Mutations in a minibinder against an archaeal PadR domain protein

The target is a transcription regulator PadR N-terminal domain-containing protein from unclassified Archaea.

Target sequence: MGIISISEEKSLMFDVVKKISRNNNYLIKEYDLSKILIGIDKESRGEFVLTPVIEGLEGLTTPQLYTVIQDFTIYSIIRELEEGKKAYTLTNEGNEYIKEKIAEINLHNPKLYNKFSSIADSVISKYFSK

Starting binder sequence: MRKVYRLSAESMEIIYRFRRAFRRAMIKARREGVRLDPDEPRRLFSELLLELIEILAEIDERRRRQ

Predicted structure:
């Protein structure tokens, strides 16, 4: 367990999901999310990604990704477009919930949010600029 | 540096099937009116997932050694 709380970590993951959605025509692919989380982990030297790393056939990923997908799907923040395709979209309810949670963490822990958001913006921008 | 688990494609598929089964069970429970603390299913899933990954990594490592 790292230095951030579970609630804070969840809010930061909402930020990542929303940013990916904006950068990829509203499509959140599990592959993209995995690469971006690994990139954030490298750039932050482990501050925000708190689990071991998995090396699989498609490269590095993290169990934290699976926890995020699980949590967000169960509570209808994201919806899988077609079972087995590992691609998701933000629901309308999810988008509104994310806005609320991002505003909340920015109010209560702005230093943490600003540091994370800067790193996430950099990683996501580089990932999609190819 | 963080521990790295090396998993086969087969092991990654097993993880996906576990994720899907857990998600389906939780969605069904919510639809049937079971009230779930938002953090309890998350903690349980994380614990079970990490144990599964450790088991699969050990199996895959043994297979690579023949």
């Amino acid at each position: 367990m790292g230095i951030i709380s579970i609630s804070e970590e969840k809010s930061l993951m909402f930020d990542v999901v929303k940013k990916i959605s904006r950068n990829n025509n509203y499509l959140i692919k599990e592959y993209d999310l995995s690469k971006i989380l690994i990139g954030i982990d490298k750039e932050s030297r482990g501050e925000f990604v708190l689990t071991p790393v998995i090396e699989g056939l498609e490269g590095l990923t993290t169990p934290q990704l699976y926890t995020v997908i699980q949590d967000f799907t169960i509570y209808s923040i994201i919806r899988e477009l077609e079972e087995g395709k590992k691609a998701y979209t933000l629901t309308n309810e999810g988008n509104e919930y994310i806005k609320e949670k991002i505003a909340e963490i920015n109010l209560h822990n702005p230093k943490l949010y600003n540091k994370f958001s800067s790193i996430a913006d950099s990683v996501i921008s580089k990932y999609f600029s190819k | 540096m963080r521990k790295v688990y090396r998993l086969s494609a087969e092991s990654m598929e097993i993880i996906y099937r576990f994720r899907r089964a857990f998600r389906r069970a939780m969605i069904k429970a919510r639809r049937e009116g079971v009230r779930l603390d938002p953090d309890e299913p998350r903690r349980l899933f994380s614990e079970l997932l990490l144990e599964l990954i450790e088991i699969l990594a050990e199996i895959d490592e043994r297979r690579r050694r023949q």

All structures and binding outcomes described here come from computation, and none has been measured.

In trial 1, R19->M + R23->K is predicted to be severely damaging relative to the parent, the best design so far. In the parent's first helix, R19 forms a salt bridge with target E30 and packs on Y66, while R23 pairs with target E80 and rests on T73. The variant has no reliable bound pose. Methionine cannot replace the bridge to E30, which may matter, but the two mutations are not separated.

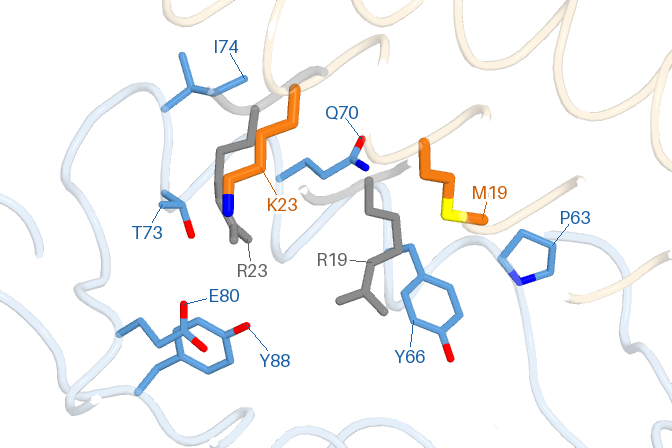
R19->M + R23->K, with old side chains in gray, new ones in orange and target residues, including Y66, Q70, T73 and E80, in blue. The close-ups each come from a single predicted structure, whose polar contacts are dashed; a bond that most other predictions lack is treated as absent in the text.

Trial 2, V4->S + R42->W, is expected to enhance affinity. On the binder's strand, serine keeps valine's contact with target V53. In the second helix, R42 gives up salt bridges to target E9 and D71, and tryptophan spreads across I6, E9, K10, T67, V68 and D71. Binder D39 also gains a salt bridge to target K10. The broad indole ring plausibly covers this patch better than arginine, although serine may contribute. Both mutations enter the parent.

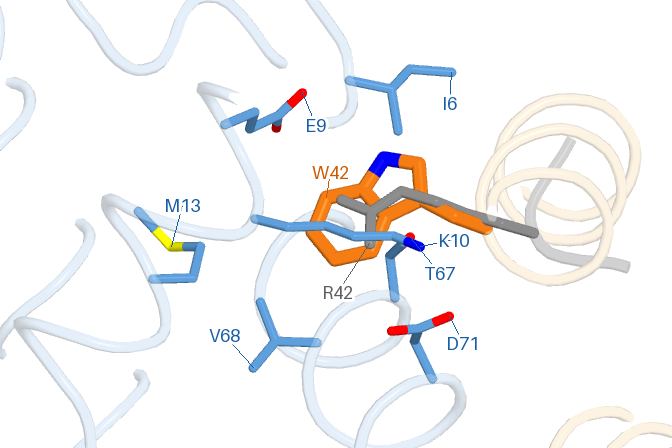
R42->W beside target I6, E9, K10, T67, V68 and D71.

With I27->R + I53->V, trial 3 is predicted to bind far more weakly. Binder I27 packs on target I74, whereas arginine only grazes T73. In the second helix, the shorter V53 keeps target I54 but no longer reaches P63. Salt bridges from binder R20 and R23 also disappear. Thinner hydrophobic packing at either site could explain the loss.

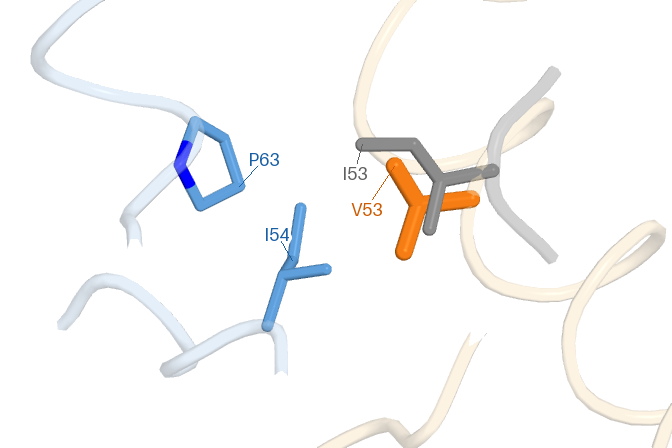
I53->V beside target I54 and P63.

Trial 4 combines R2->L + L7->R + D37->I and is expected to reduce affinity sharply. In the parent, R2 pairs with target D41 and hydrogen bonds to the backbone of V49 and T51. Binder L7 packs on target I54, and the loop residue D37 has little contact. No dependable complex emerges. Removing R2's polar bonds and placing a charge against I54 are both plausible causes.

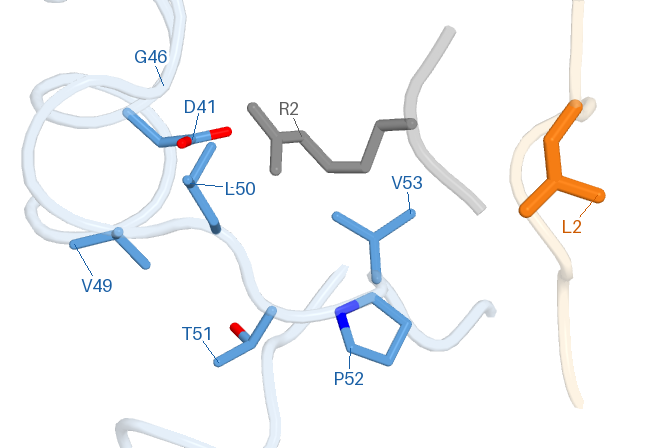
R2->L, overlaid on the parent's pose, near target D41, V49, T51 and V53.

The single mutation S4->D in trial 5 is predicted to be damaging. Serine lies against target V53, while aspartate makes only marginal contact. A carboxylate probably suits this nonpolar neighbor poorly, and aspartate is also a weak strand former.

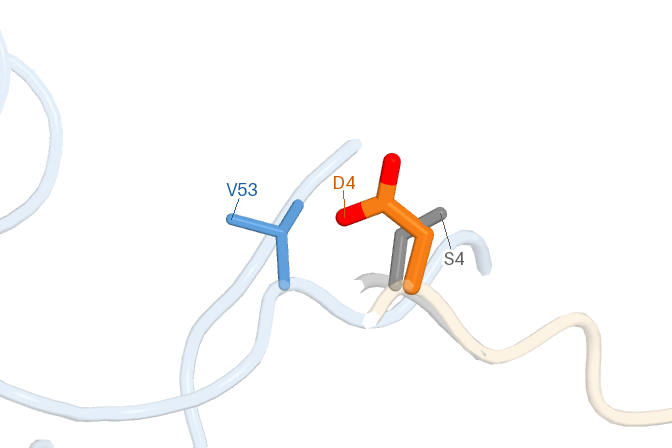
S4->D beside target V53.

R6->D, in trial 6, is predicted to bind more weakly. On the same binder strand, R6 packs along target E55, a contact that aspartate nearly loses. The shorter reach and the repulsion between two acids offer a likely explanation.

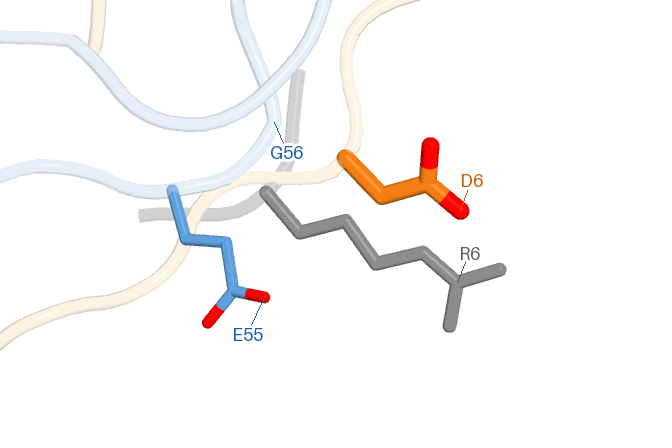
R6->D beside target E55 and G56.

For R6->F + F45->H in trial 7, a large drop in affinity is expected. F6 still packs on target E55. In the second helix, H45 keeps phenylalanine's contacts with target Y66, T67 and Q70 and adds a hydrogen bond to T67, while binder R23 loses its bridge to E80. These contacts hardly explain so large a drop. Losing the positive charge near E55, or burying a more polar ring at position 45, may be costly.

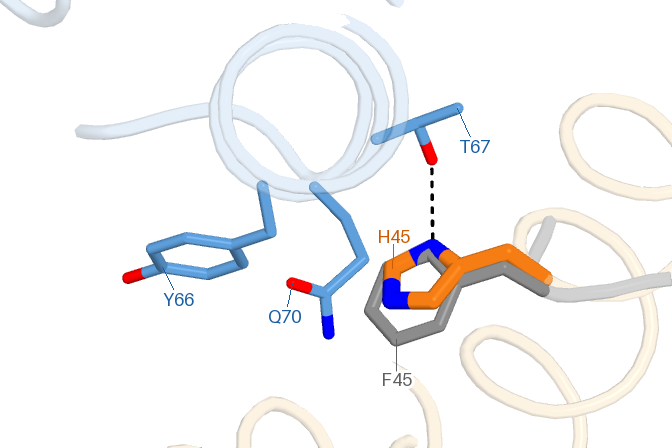
F45->H beside target Y66, T67 and Q70.

Trial 8, D39->N + R43->Q + I53->F, is predicted to be highly damaging. In the parent's second helix, D39 and R43 both touch target I6, D39 pairs with K10, and I53 sits against I54 and P63. The variant cannot be placed with confidence. Asparagine lacks the charge for the K10 bridge and phenylalanine may crowd the space at position 53, but no mutation can be singled out.

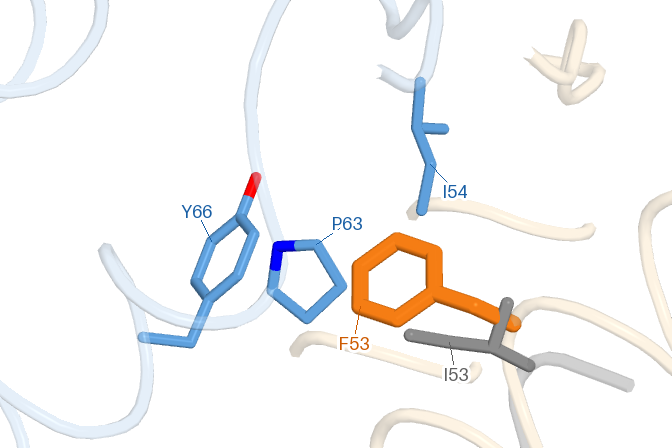
I53->F near target I54, P63 and Y66.

In trial 9, Y16->P + R20->Y + D37->E is expected to reduce affinity greatly. Binder Y16 loses its packing on target K86, R20 loses its salt bridge with E83, and none of the new residues holds a consistent contact. Proline lacks a backbone amide hydrogen and may also distort the first helix.

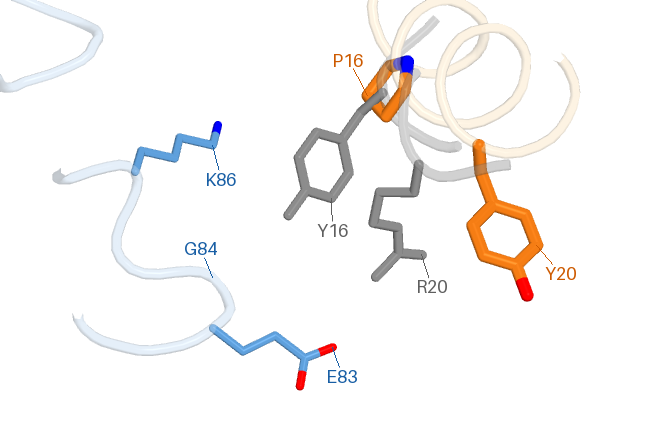
Y16->P + R20->Y near target E83, G84 and K86.

The F22->Y + F45->W variant of trial 10 is predicted to bind more weakly. Binder F22 packs on target I74, whereas tyrosine only brushes Q70 and I74. W45 retains target T67 and Q70 but loses Y66. Both aromatics grow yet pack less well, suggesting that the parent's phenylalanines fit better.

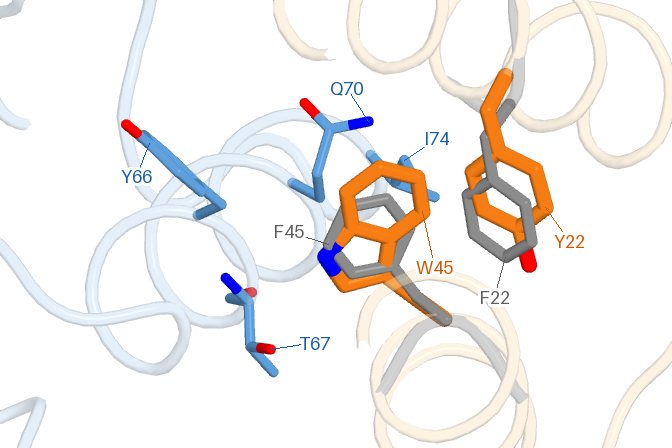
F22->Y + F45->W beside target Y66, T67, Q70 and I74.

Trial 11, R23->L, is predicted to be advantageous. The binder trades its salt bridge with target E80 for leucine packing on T73 and I74, although binder I27 loses contact with I74. Covering this partly nonpolar surface appears to be worth more than an ion pair that must compete with water. L23 is carried into the parent.

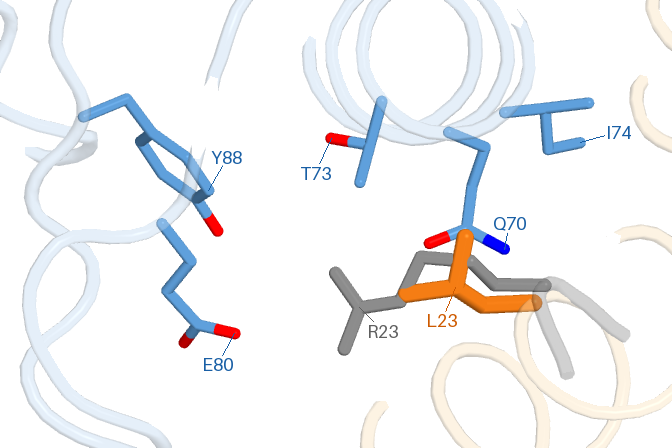
R23->L near target T73, I74 and E80.

Y16->I + W42->F in trial 12 is expected to reduce affinity severely. The pair replaces both the tyrosine resting on target K86 and the tryptophan spanning I6, E9, K10, T67, V68 and D71, and the resulting pose is uncertain. A smaller ring may cover too little of that patch, though the change at position 16 could also be responsible.

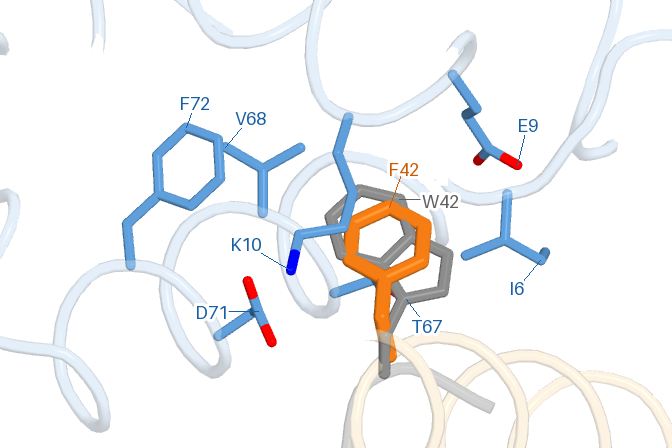
W42->F near target I6, E9, K10, T67, V68 and D71.

In trial 13, W42->L + L50->I is predicted to bind much more weakly. Leucine at position 42 keeps only target T67 and D71, and binder R43 loses I6. At binder position 50, isoleucine retains target P52 and adds P63. The shrunken footprint at position 42 is therefore the likelier cause, though it is not isolated.

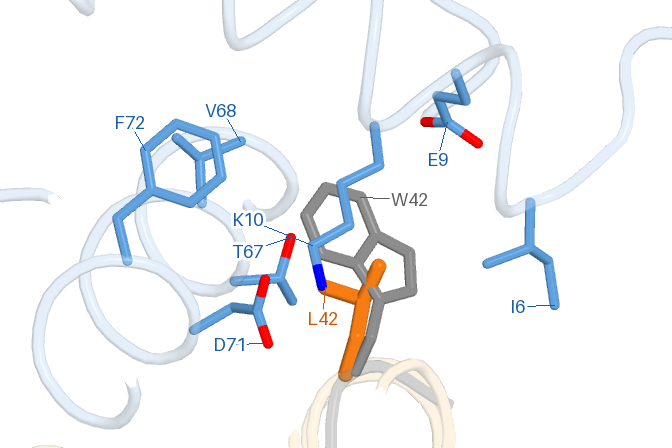
W42->L near target I6, E9, K10, T67, V68 and D71.

Trial 14 introduces R19->F + D39->W + R43->E and is predicted to be very damaging. It removes the residues that pair with target E30 and K10 and alters both neighbors of W42 that touch target I6. No credible binding mode remains. As in trial 1, the loss of R19 may contribute, but other mutations again accompany it.

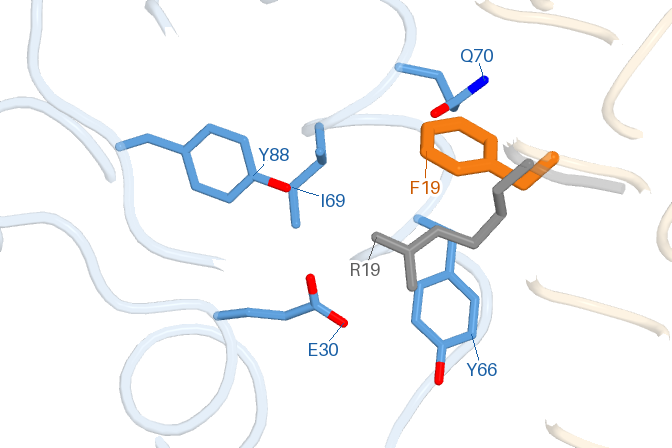
R19->F, overlaid on the parent's pose, near target E30, Y66 and Q70.

With L7->R + M12->L in trial 15, a steep fall in affinity is expected. In the parent, L7 packs on target I54 and its backbone bonds to E55, while M12 only skims I54, T61 and Y66. The variant's placement is unreliable. Trial 4 shares both L7->R and this result, suggesting that arginine is a poor partner for I54.

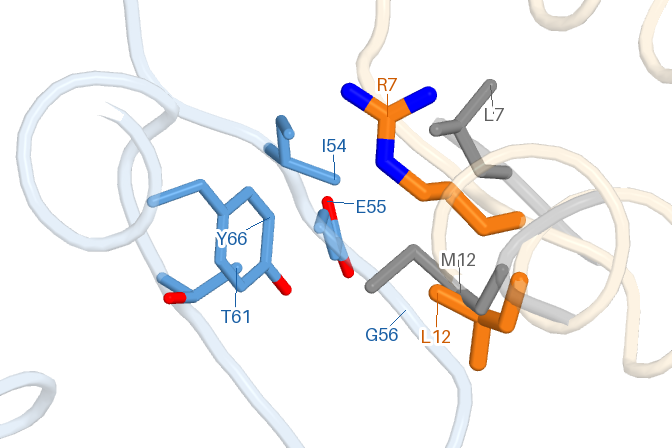
L7->R + M12->L, overlaid on the parent's pose, near target I54, E55, T61 and Y66.

Trial 16, M26->A + P38->S + P41->V, is expected to enhance affinity. A26 preserves methionine's contact with target I74, and V41 preserves proline's with Y75. Early in the second helix, P38 bonds to target K10 through its backbone, whereas serine hydrogen bonds to K10 and D71 and packs on Y75. The backbone of binder L36 also gains a bond to Y75. The new hydroxyl and a backbone freed of two prolines may let this region settle closer, but the credit is shared. All three mutations are kept.

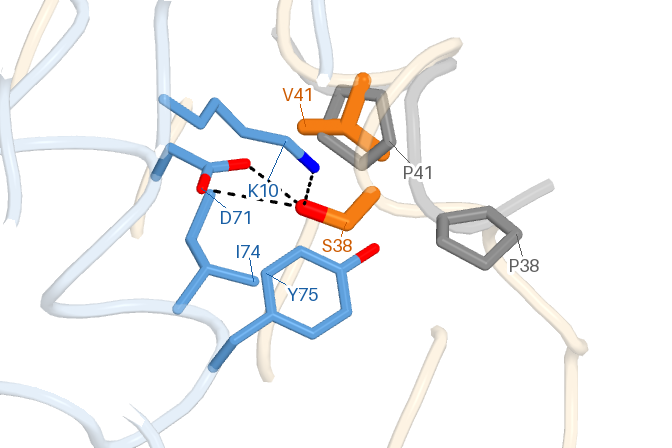
P38->S + P41->V beside target K10, D71, I74 and Y75.

The best design overall carries V4->S + R23->L + M26->A + P38->S + P41->V + R42->W. It is predicted to bind far more tightly than the starting binder, with a confidently modelled interface.

Final binder sequence: MRKSYRLSAESMEIIYRFRRAFLRAAIKARREGVRLDSDEVWRLFSELLLELIEILAEIDERRRRQ

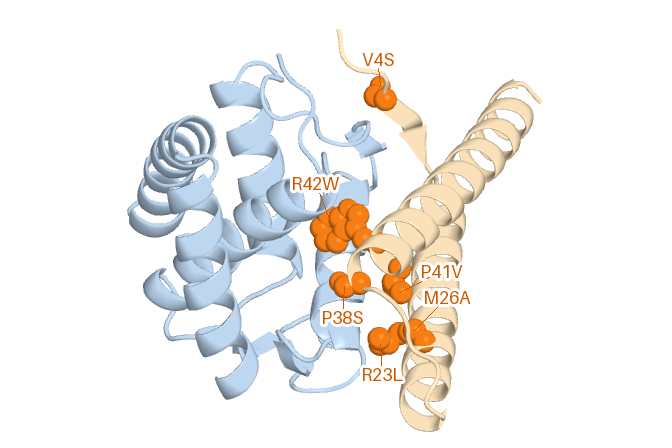
The final complex, with the target in pale blue, the binder in pale orange and side chains that differ from the start as orange spheres.

For this target, the predictions favor a binder strand paired with target V53 to E55, with leucine at position 7 against I54 and no aspartate at position 4 or 6. On the helices, they favor tryptophan at 42 over the patch around target K10 and V68, leucine at 23 on T73 and I74, phenylalanines at 22 and 45, and isoleucine at 53 against I54 and P63. Around this packing, the favored design pairs binder R2, R19, R20 and D39 with target D41, E30, E83 and K10, respectively, and places a small hydrogen-bonding side chain at 38. The predictions disfavor shrinking W42, resizing I53, putting charges against nonpolar target residues and introducing proline within the first helix, although most of that evidence comes from combined mutations.